# Side-chain changes in a minibinder against UPF0122 protein HMPREF1253_1504

The target is UPF0122 protein HMPREF1253_1504 from Peptoniphilus.

Target sequence: MLEDVFKMNMLLDYYGDLLSEKQRKSMKLYYNFDYSLNEIAEDLNISKQAVSENLKRGEQNLEEFEDKLQLIKSRKFTEQKNKRLKILFEELKKNSKDIDLVTLNKIYDELFNGEVTDGI

Starting binder: MSENLKKLKSAVKIFKEAVKADADSDDSDDEKLKRYEAFFKIINDHYFPFLKESAKSDADDDEIEEAKKLYQEAAELFKKAQ

Predicted structure:
């Protein structure tokens, strides 16, 4: 289904380089490019059974990588926290009287843009 | 246990399993190296932040020694795979 395709594309973005070449090739054609099993088999010059095995094993490996490493889950948690902080930051800016907007914007940049200039 | 140490342990374990599985793989040496570099990026992304956290928080010396041992094991395995 569409949700499964979205999930696998996200897993491929995070963990695709950890797969074997044969698994990664079949997985990308199927999930990134929406190839059928027959089209993948023809494109890679392998049997349809080999394509099916590459997809099954690739899917299992990607799910195991996220189960053990949780890089996607950790990223989602941080993104949700940052989204809430940005909303609260804008509320503070909007609702405060006589706030130093220059300093406030510098704090925002330090928190969310992550760039610090040494001022060479 | 630090989240970085926990993820370092998992990443090294998965890397060891991948190297073992590659004994039966048809992948070229270049393809295996690219995969091992990807594993090592994950290992580095948790090891070095763990050391930085430990310097700030007076972390348990046993945990620091465990992290260093895991990193050395992964580095030796990576060296052998080249």
């Amino acid at each position: 289904m569409l949700e499964d395709v979205f999930k696998m594309n996200m897993l491929l973005d995070y963990y695709g380089d950890l797969l074997s070449e044969k698994q990664r090739k079949s997985m990308k054609l199927y999930y990134n490019f929406d190839y059928s099993l027959n089209e993948i088999a023809e494109d890679l010059n392998i049997s349809k059974q080999a394509v099916s095995e590459n997809l099954k094993r690739g899917e299992q490996n990607l799910e195991e990588f996220e189960d053990k490493l949780q890089l996607i889950k950790s990223r989602k948690f941080t993104e949700q926290k940052n989204k809430r902080l940005k909303i609260l930051f804008e509320e503070l800016k909007k609702n405060s009287k006589d706030i130093d907007l220059v300093t406030l914007n510098k704090i925002y940049d330090e928190l969310f843009n992550g760039e610090v200039t040494d001022g060479i | 246990m630090s989240e970085n140490l926990k993820k370092l342990k998992s990443a090294v374990k998965i890397f060891k399993e991948a190297v073992k599985a590659d004994a039966d793989s048809d992948d070229s040496d270049d393809e295996k190296l690219k995969r091992y570099e990807a594993f090592f990026k994950i290992i580095n992304d948790h090891y070095f932040p763990f050391l930085k956290e430990s310097a700030k928080s007076d972390a348990d010396d046993d945990e620091i020694e465990e992290a260093k041992k895991l990193y050395q094991e992964a580095a030796e395995l990576f060296k052998k795979a080249q």

All structures and binding effects here are predictions from computer-modelled interfaces, not measurements.

## Helix 2 and the target's Leu18 region

The first candidate changes Phe39 to Glu in the binder's helix 2, and predicted binding drops sharply. Phe39 rests against the target's Leu18, whereas the Glu version cannot be placed reliably on the target at all. The likely problem is that a carboxylate gives up water beside a leucine and gets no polar partner in return. The starting design remains the current lead.

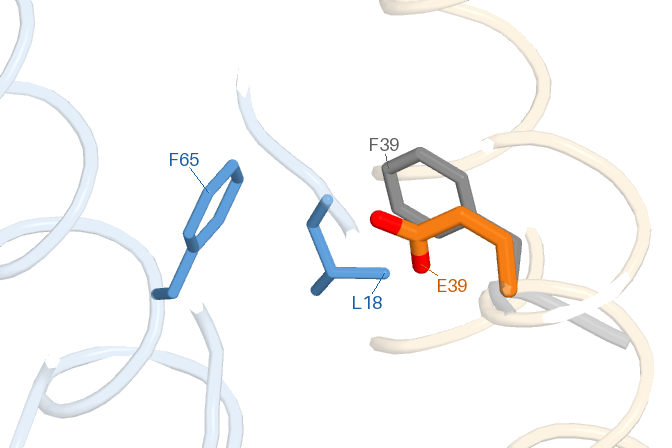
Phe39 to Glu, overlaid on the earlier pose near the target's Leu18 and Phe65, with the old side chain gray, the new one orange and target residues blue. Here and below, any dashes link polar atoms that lie close in one sampled model; the text counts only contacts that most of the models share.

On the same helix, changing Lys34 to Arg increases the binder's predicted affinity. The lysine has no consistent partner. The arginine forms a salt bridge with the target's Glu21, hydrogen-bonds to the backbone at Asp17 and Leu19, and lies against Arg24. Its broad guanidinium group can serve several acceptors at once, which probably outweighs having another positive charge so close. This candidate becomes the current lead.

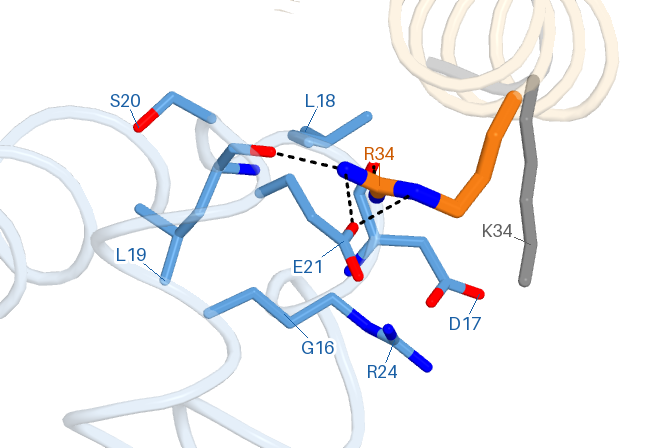
Lys34 to Arg, with the target's Asp17, Leu19, Glu21 and Arg24.

Next come three mutations together: Lys7 to Trp, Glu31 to Lys and Arg35 to Asp. Versus the current lead, this candidate is predicted to bind far worse, and no dependable complex emerges. In the lead, Lys7 hydrogen-bonds to the target's Ser74 and Leu69 backbone, Glu31 sits against Glu21, and Arg35 runs along Leu18 to Ser20 while bonding to the Leu18 backbone. With a bulky ring and two charge reversals arriving at once, no single mutation can take the blame.

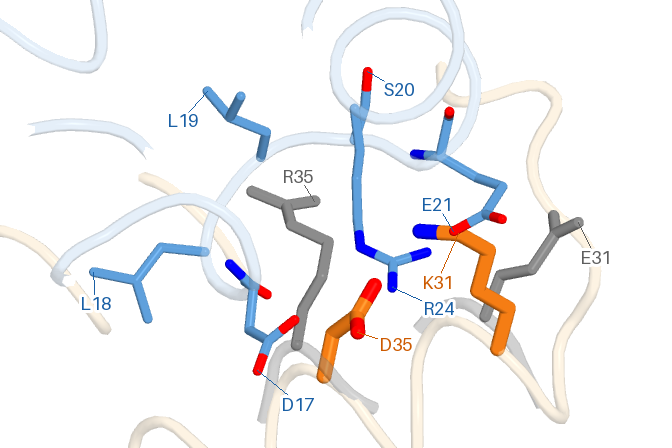
Arg35 to Asp and Glu31 to Lys, overlaid on the earlier pose beside the target's Leu18, Leu19, Ser20 and Glu21.

## The Phe65 and Leu69 patch and its flanks

With Ile14 changed to Phe in helix 1, predicted binding rises. Isoleucine already contacts the target's Phe65, Lys68 and Leu69, and the ring keeps these while reaching Glu64 as well. Elsewhere, the binder's Ile42 gains contact with Leu69, Lys7 moves its packing from Leu71 to Leu69, and Ser10 loses a hydrogen bond to the Lys68 backbone. Fuller coverage of this largely nonpolar patch seems worth that loss. Phe14 joins Arg34 in the current lead.

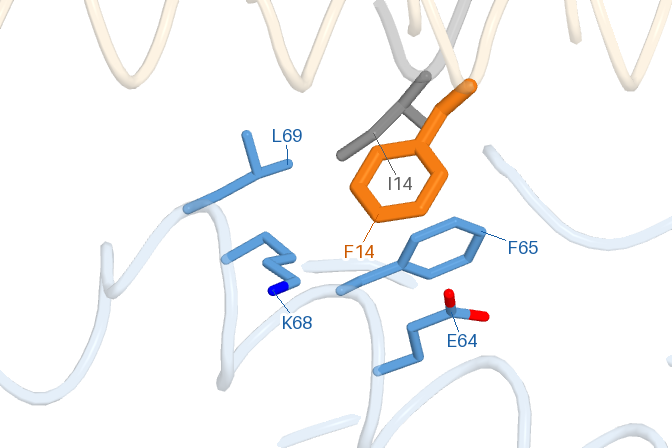
Ile14 to Phe, among the target's Glu64, Phe65, Lys68 and Leu69.

Earlier in helix 1, the Lys7 to Arg change leaves predicted affinity essentially unaltered. Both side chains lean on the target's Leu69, and the hydrogen bond simply moves from Ser74 to Gln70. That looks like an even trade between two long, basic residues, and the lead keeps its lysine.

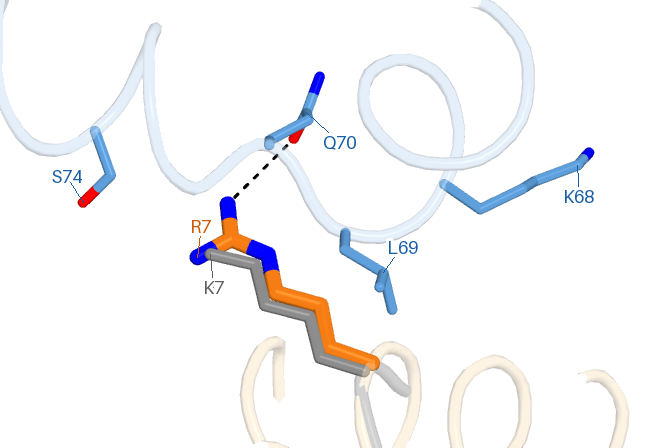
Lys7 to Arg, with the target's Leu69, Gln70 and Ser74.

Compared with the current lead, a candidate with Arg35 changed to Leu is expected to bind worse. Leucine still touches the target's Leu18, but it cannot supply arginine's backbone hydrogen bond and no longer reaches Leu19 or Ser20. The whole binder also shifts, with Phe14 leaving the target's Lys68 for Asn61 and Lys7 losing its contacts. Arginine's length and polar tip may help hold the binder in register, so Arg35 stays.

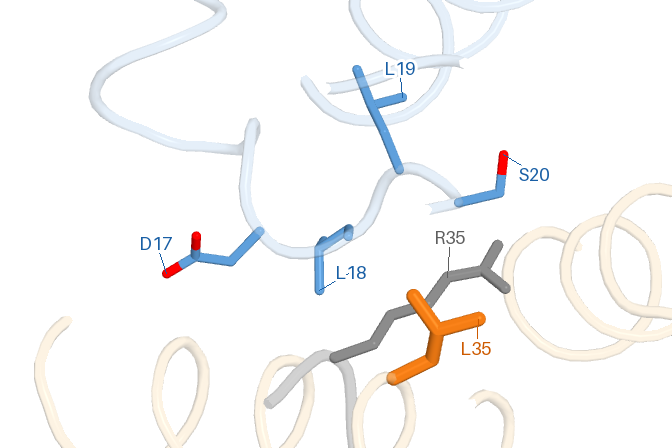
Arg35 to Leu, beside the target's Leu18, Leu19 and Ser20.

Predicted binding drops when the binder's Lys7 becomes Leu. The contact with the target's Leu69 survives, but the hydrogen bond to Ser74 disappears with nothing to replace it. Taken with the arginine result, this suggests that position 7 needs both a hydrocarbon stem and a hydrogen-bond donor at its end. The mutation is not kept.

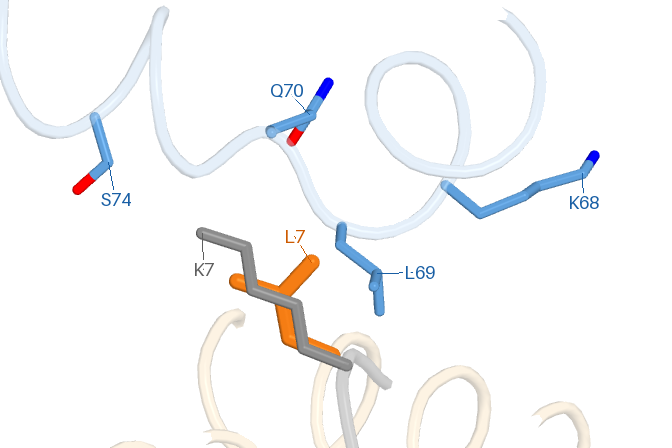
Lys7 to Leu, near the target's Leu69 and Ser74.

Changing Phe14 to Tyr greatly decreases the binder's predicted affinity. Locally it looks harmless, since the ring keeps the same neighbours and its hydroxyl bonds to the target's Glu64. Farther away, the binder's His46 gains contact with Leu71, but Lys7 comes off Leu69, and Asp27 and Arg35 lose their hydrogen bonds to the target backbone. Accommodating the hydroxyl may strain the rest of the interface, although the contacts do not fully explain so large a drop. Phe14 is retained.

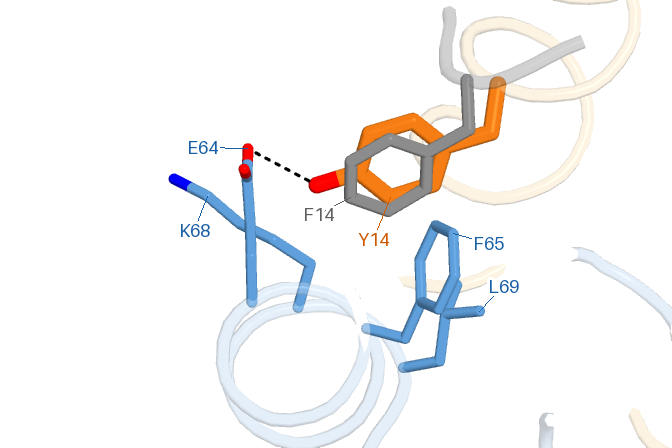
Phe14 to Tyr, with the target's Glu64, Phe65, Lys68 and Leu69.

Against the current lead, Asp45 to Lys in helix 2 gives weaker predicted binding. The aspartate has no regular contact with the target, while the lysine reaches Leu71. That added contact does not account for the decline, and the lead keeps Asp45.

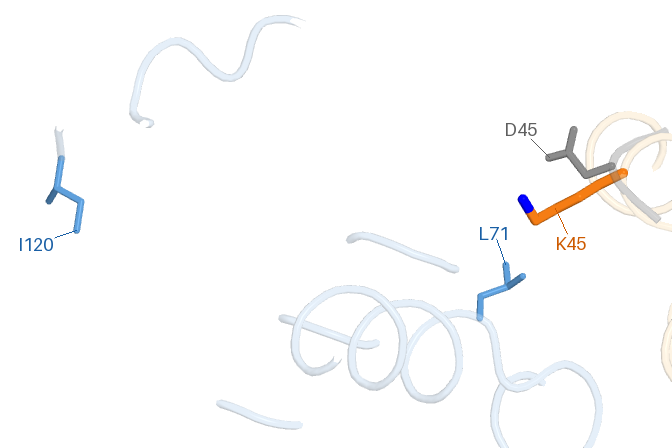
Asp45 to Lys, near the target's Leu71 and Ile120.

Given Phe14 to Asn, the binder's predicted binding falls steeply. The phenyl ring spans the target's Glu64, Phe65, Lys68 and Leu69, but with asparagine there is no trustworthy bound arrangement to inspect. A short, polar amide is presumably a poor cover for this patch, and the lead is unchanged.

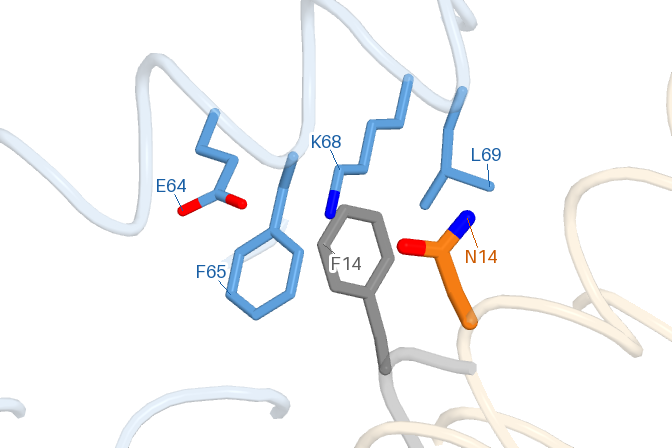
Phe14 to Asn, overlaid on the earlier pose among the target's Glu64, Phe65, Lys68 and Leu69.

## The Glu21 edge and the aromatic contacts

In helix 2, the Glu31 to Ile change makes no real difference to predicted affinity. Isoleucine keeps the contact with the target's Glu21 and removes a close pairing of negative charges. Meanwhile, the binder's Arg35 switches its backbone bond from Leu18 to Leu19 and leaves Ser20, and Ala38 leaves Asp17. Either these effects cancel or the repulsion costs little to begin with. Glu31 stays.

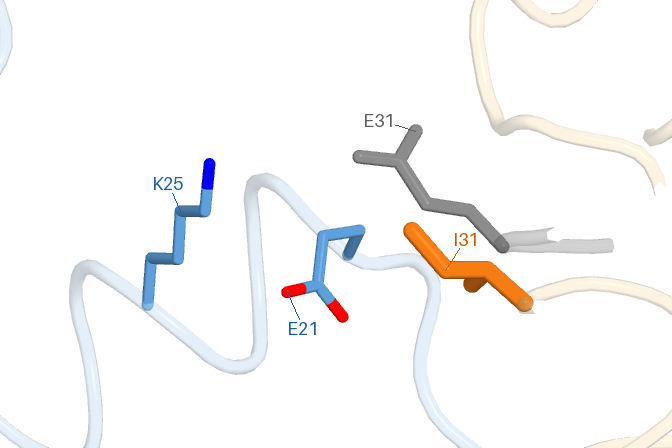
Glu31 to Ile, with the target's Glu21 and Lys25.

Versus the current lead, Phe39 to Tyr is predicted to bind about equally well. In this lead, Phe39 touches the target's Leu18 and Phe65, while tyrosine holds only Leu18. The binder's Arg35 again moves its hydrogen bond to Leu19 and loses some packing. Given the glutamate result, a ring against Leu18 appears to be what counts, with a hydroxyl tolerated here as it is not at position 14. The lead keeps Phe39.

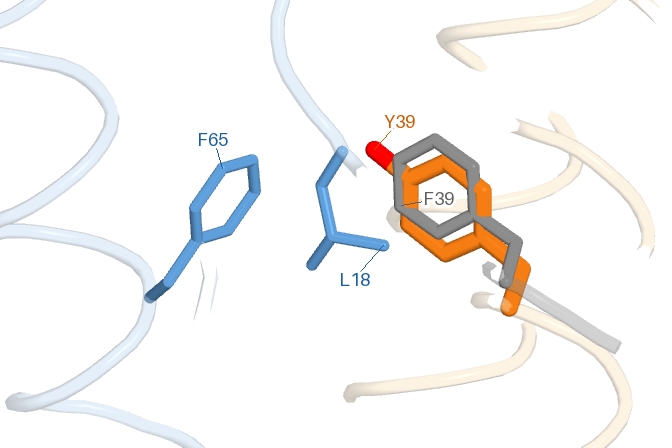
Phe39 to Tyr, beside the target's Leu18 and Phe65.

When Asp27 in the binder's loop becomes Lys, predicted binding drops. A positive charge might seem a natural match for the target's Glu21, but the aspartate is hydrogen-bonded to that residue's backbone, and the lysine finds no lasting partner. Losing a short, well-placed acceptor is the likely cost, so Asp27 remains.

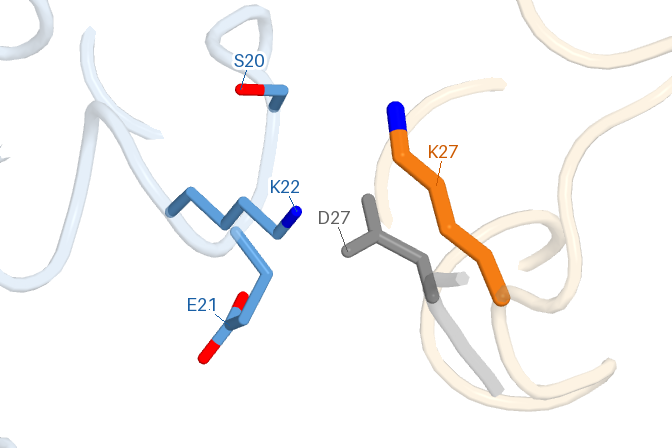
Asp27 to Lys, near the target's Ser20, Glu21 and Lys22.

Back on helix 1, changing Phe14 to Arg sharply decreases predicted affinity. The ring's fit against the target's Phe65 and Leu69 gives way to a complex too uncertain to interpret. Although the target's Glu64 offers an opposite charge, Lys68 is also close, and a charged group probably suits the nonpolar surface badly. Phe14 stays, with all three more polar replacements faring much worse.

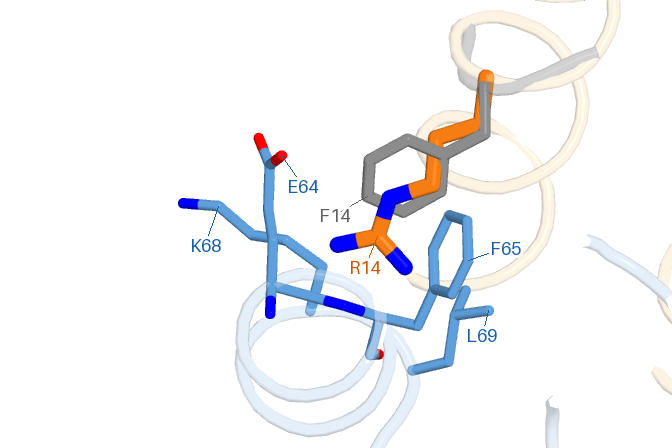
Phe14 to Arg, overlaid on the earlier pose with the target's Glu64, Phe65, Lys68 and Leu69.

## The Leu71 side and the binder's N-terminus

The next candidate combines Lys7 to Arg, His46 to Leu and Pro49 to Glu, and it is predicted to bind better than the current lead. Arg7 stays against the target's Leu69 and bonds to its backbone in place of Ser74. His46 only grazes Leu71, Leu46 brushes Leu69 as well, and Glu49 just reaches Ser74, where proline has no steady contact. Across the interface, the binder's Glu31 gains a salt bridge with Arg24, while Arg35 moves its hydrogen bond to Leu19 and loses some packing.

Leucine may suit its nonpolar neighbours, and removing a proline may steady helix 2. Arg7 alone made no clear difference earlier, and the other two are not isolated, so the credit goes to the set. All three enter the current lead.

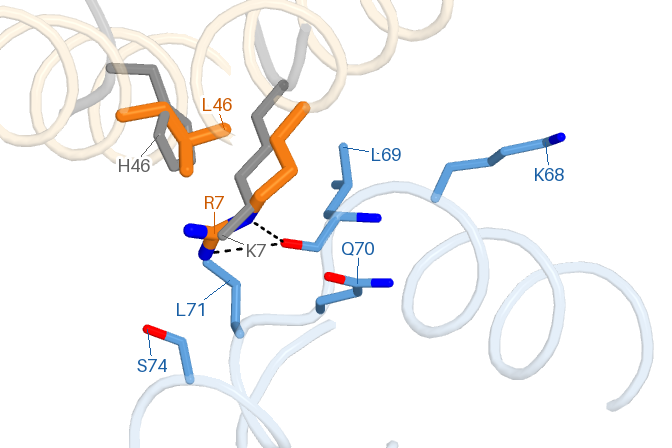
Lys7 to Arg and His46 to Leu, with the target's Leu69, Leu71 and Ser74.

With Glu3 changed to Leu near the start of helix 1, predicted binding stays about level. Glutamate has no settled partner, and leucine only skims the target's Gln70. The binder's Arg35 regains contact with Leu19, but position 3 seems too peripheral to matter much, and Glu3 is kept.

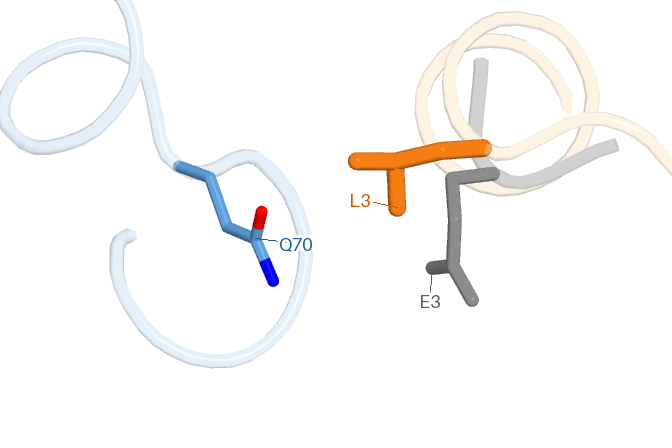
Glu3 to Leu, near the target's Gln70.

Together, Glu31 to Asp, Leu46 to Phe and Glu49 to Ala leave the binder's predicted affinity about where it is. Asp31 keeps the salt bridge to the target's Arg24 and adds a hydrogen bond to the Glu21 backbone. Phe46 settles more fully against Leu69 and Leu71 and reaches Ile120, which Ala49 lightly touches in place of Glu49's slight contact with Ser74. The binder's Arg7 gains a bond to the Gln70 backbone but loses its packing against Leu69. The richer contacts bring no clear net benefit, and the set is not carried forward.

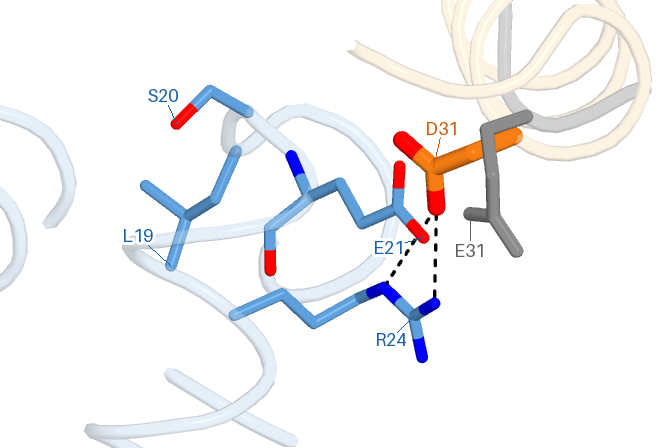
Glu31 to Asp, with the target's Ser20, Glu21 and Arg24.

Asp45 to Lys, now made on the updated lead, is predicted to bind about as well as that lead. As before, lysine reaches the target's Leu71 where aspartate has no regular contact. The earlier penalty is absent, perhaps because neighbouring positions 46 and 49 have changed, but the contact helps in neither setting. Asp45 stays.

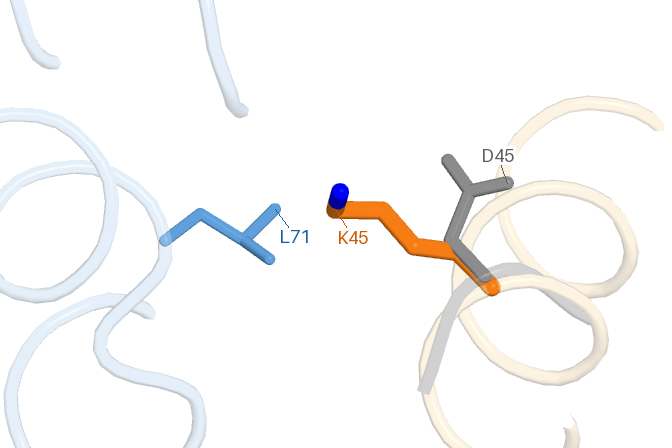
Asp45 to Lys, beside the target's Leu71.

Given Met1 to Pro at the binder's N-terminus, predicted binding holds roughly steady. Neither residue makes a persistent contact with the target, which fits the lack of effect, and Met1 is retained.

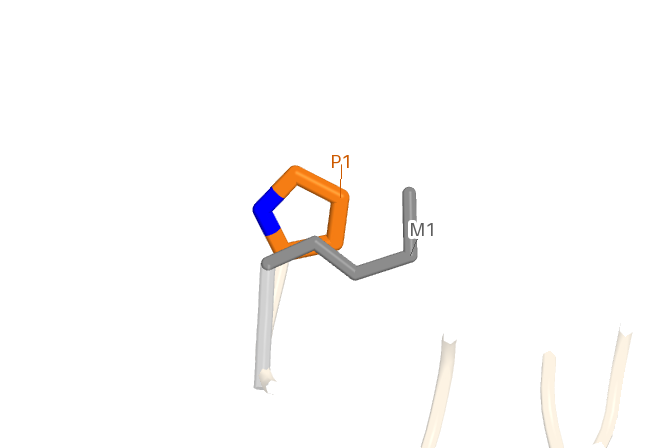
Met1 to Pro, with no target residue close enough to be drawn.

## What this target wants from a binder

The best design overall carries Lys7 to Arg, Ile14 to Phe, Lys34 to Arg, His46 to Leu and Pro49 to Glu. It is predicted to bind far better than the starting design, with a confidently modelled interface.

Final binder: MSENLKRLKSAVKFFKEAVKADADSDDSDDEKLRRYEAFFKIINDLYFEFLKESAKSDADDDEIEEAKKLYQEAAELFKKAQ

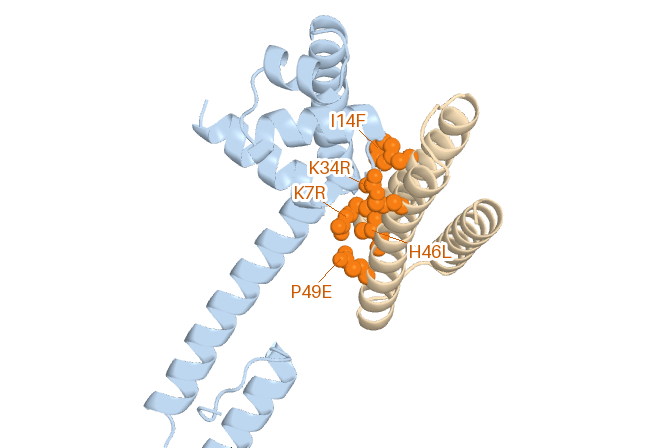
The final complex, with the target pale blue, the binder pale orange and side chains that differ from the start shown as orange spheres.

The predictions favor a nonpolar centre. The binder's position 14 does best with Phe against the target's Phe65 and Leu69, flanked by Glu64 and Lys68. Position 39 takes Phe or Tyr against the target's Leu18, and the binder's Ile42 bridges Leu18 and Leu71.

Around that centre, they favor side chains that hydrogen-bond to the target, often to its backbone. The binder's position 7 suits Lys or Arg beside Leu69, Arg35 engages the Leu18 and Leu19 stretch, and Asp27 bonds to the Glu21 backbone. Arg34 lies against the target's Arg24 and, in the final model, forms its salt bridge with Asp17. Leu46 and Glu49 are favored only as a set with Arg7, while positions 1, 3 and 31 appear more forgiving.

The predictions argue against Tyr, Asn or Arg at binder position 14, Glu at 39, Leu at 7 or 35, and Lys at 27. They also caution against choosing a mutation just because it adds a contact or matches a nearby charge, since several such candidates gain nothing or lose ground.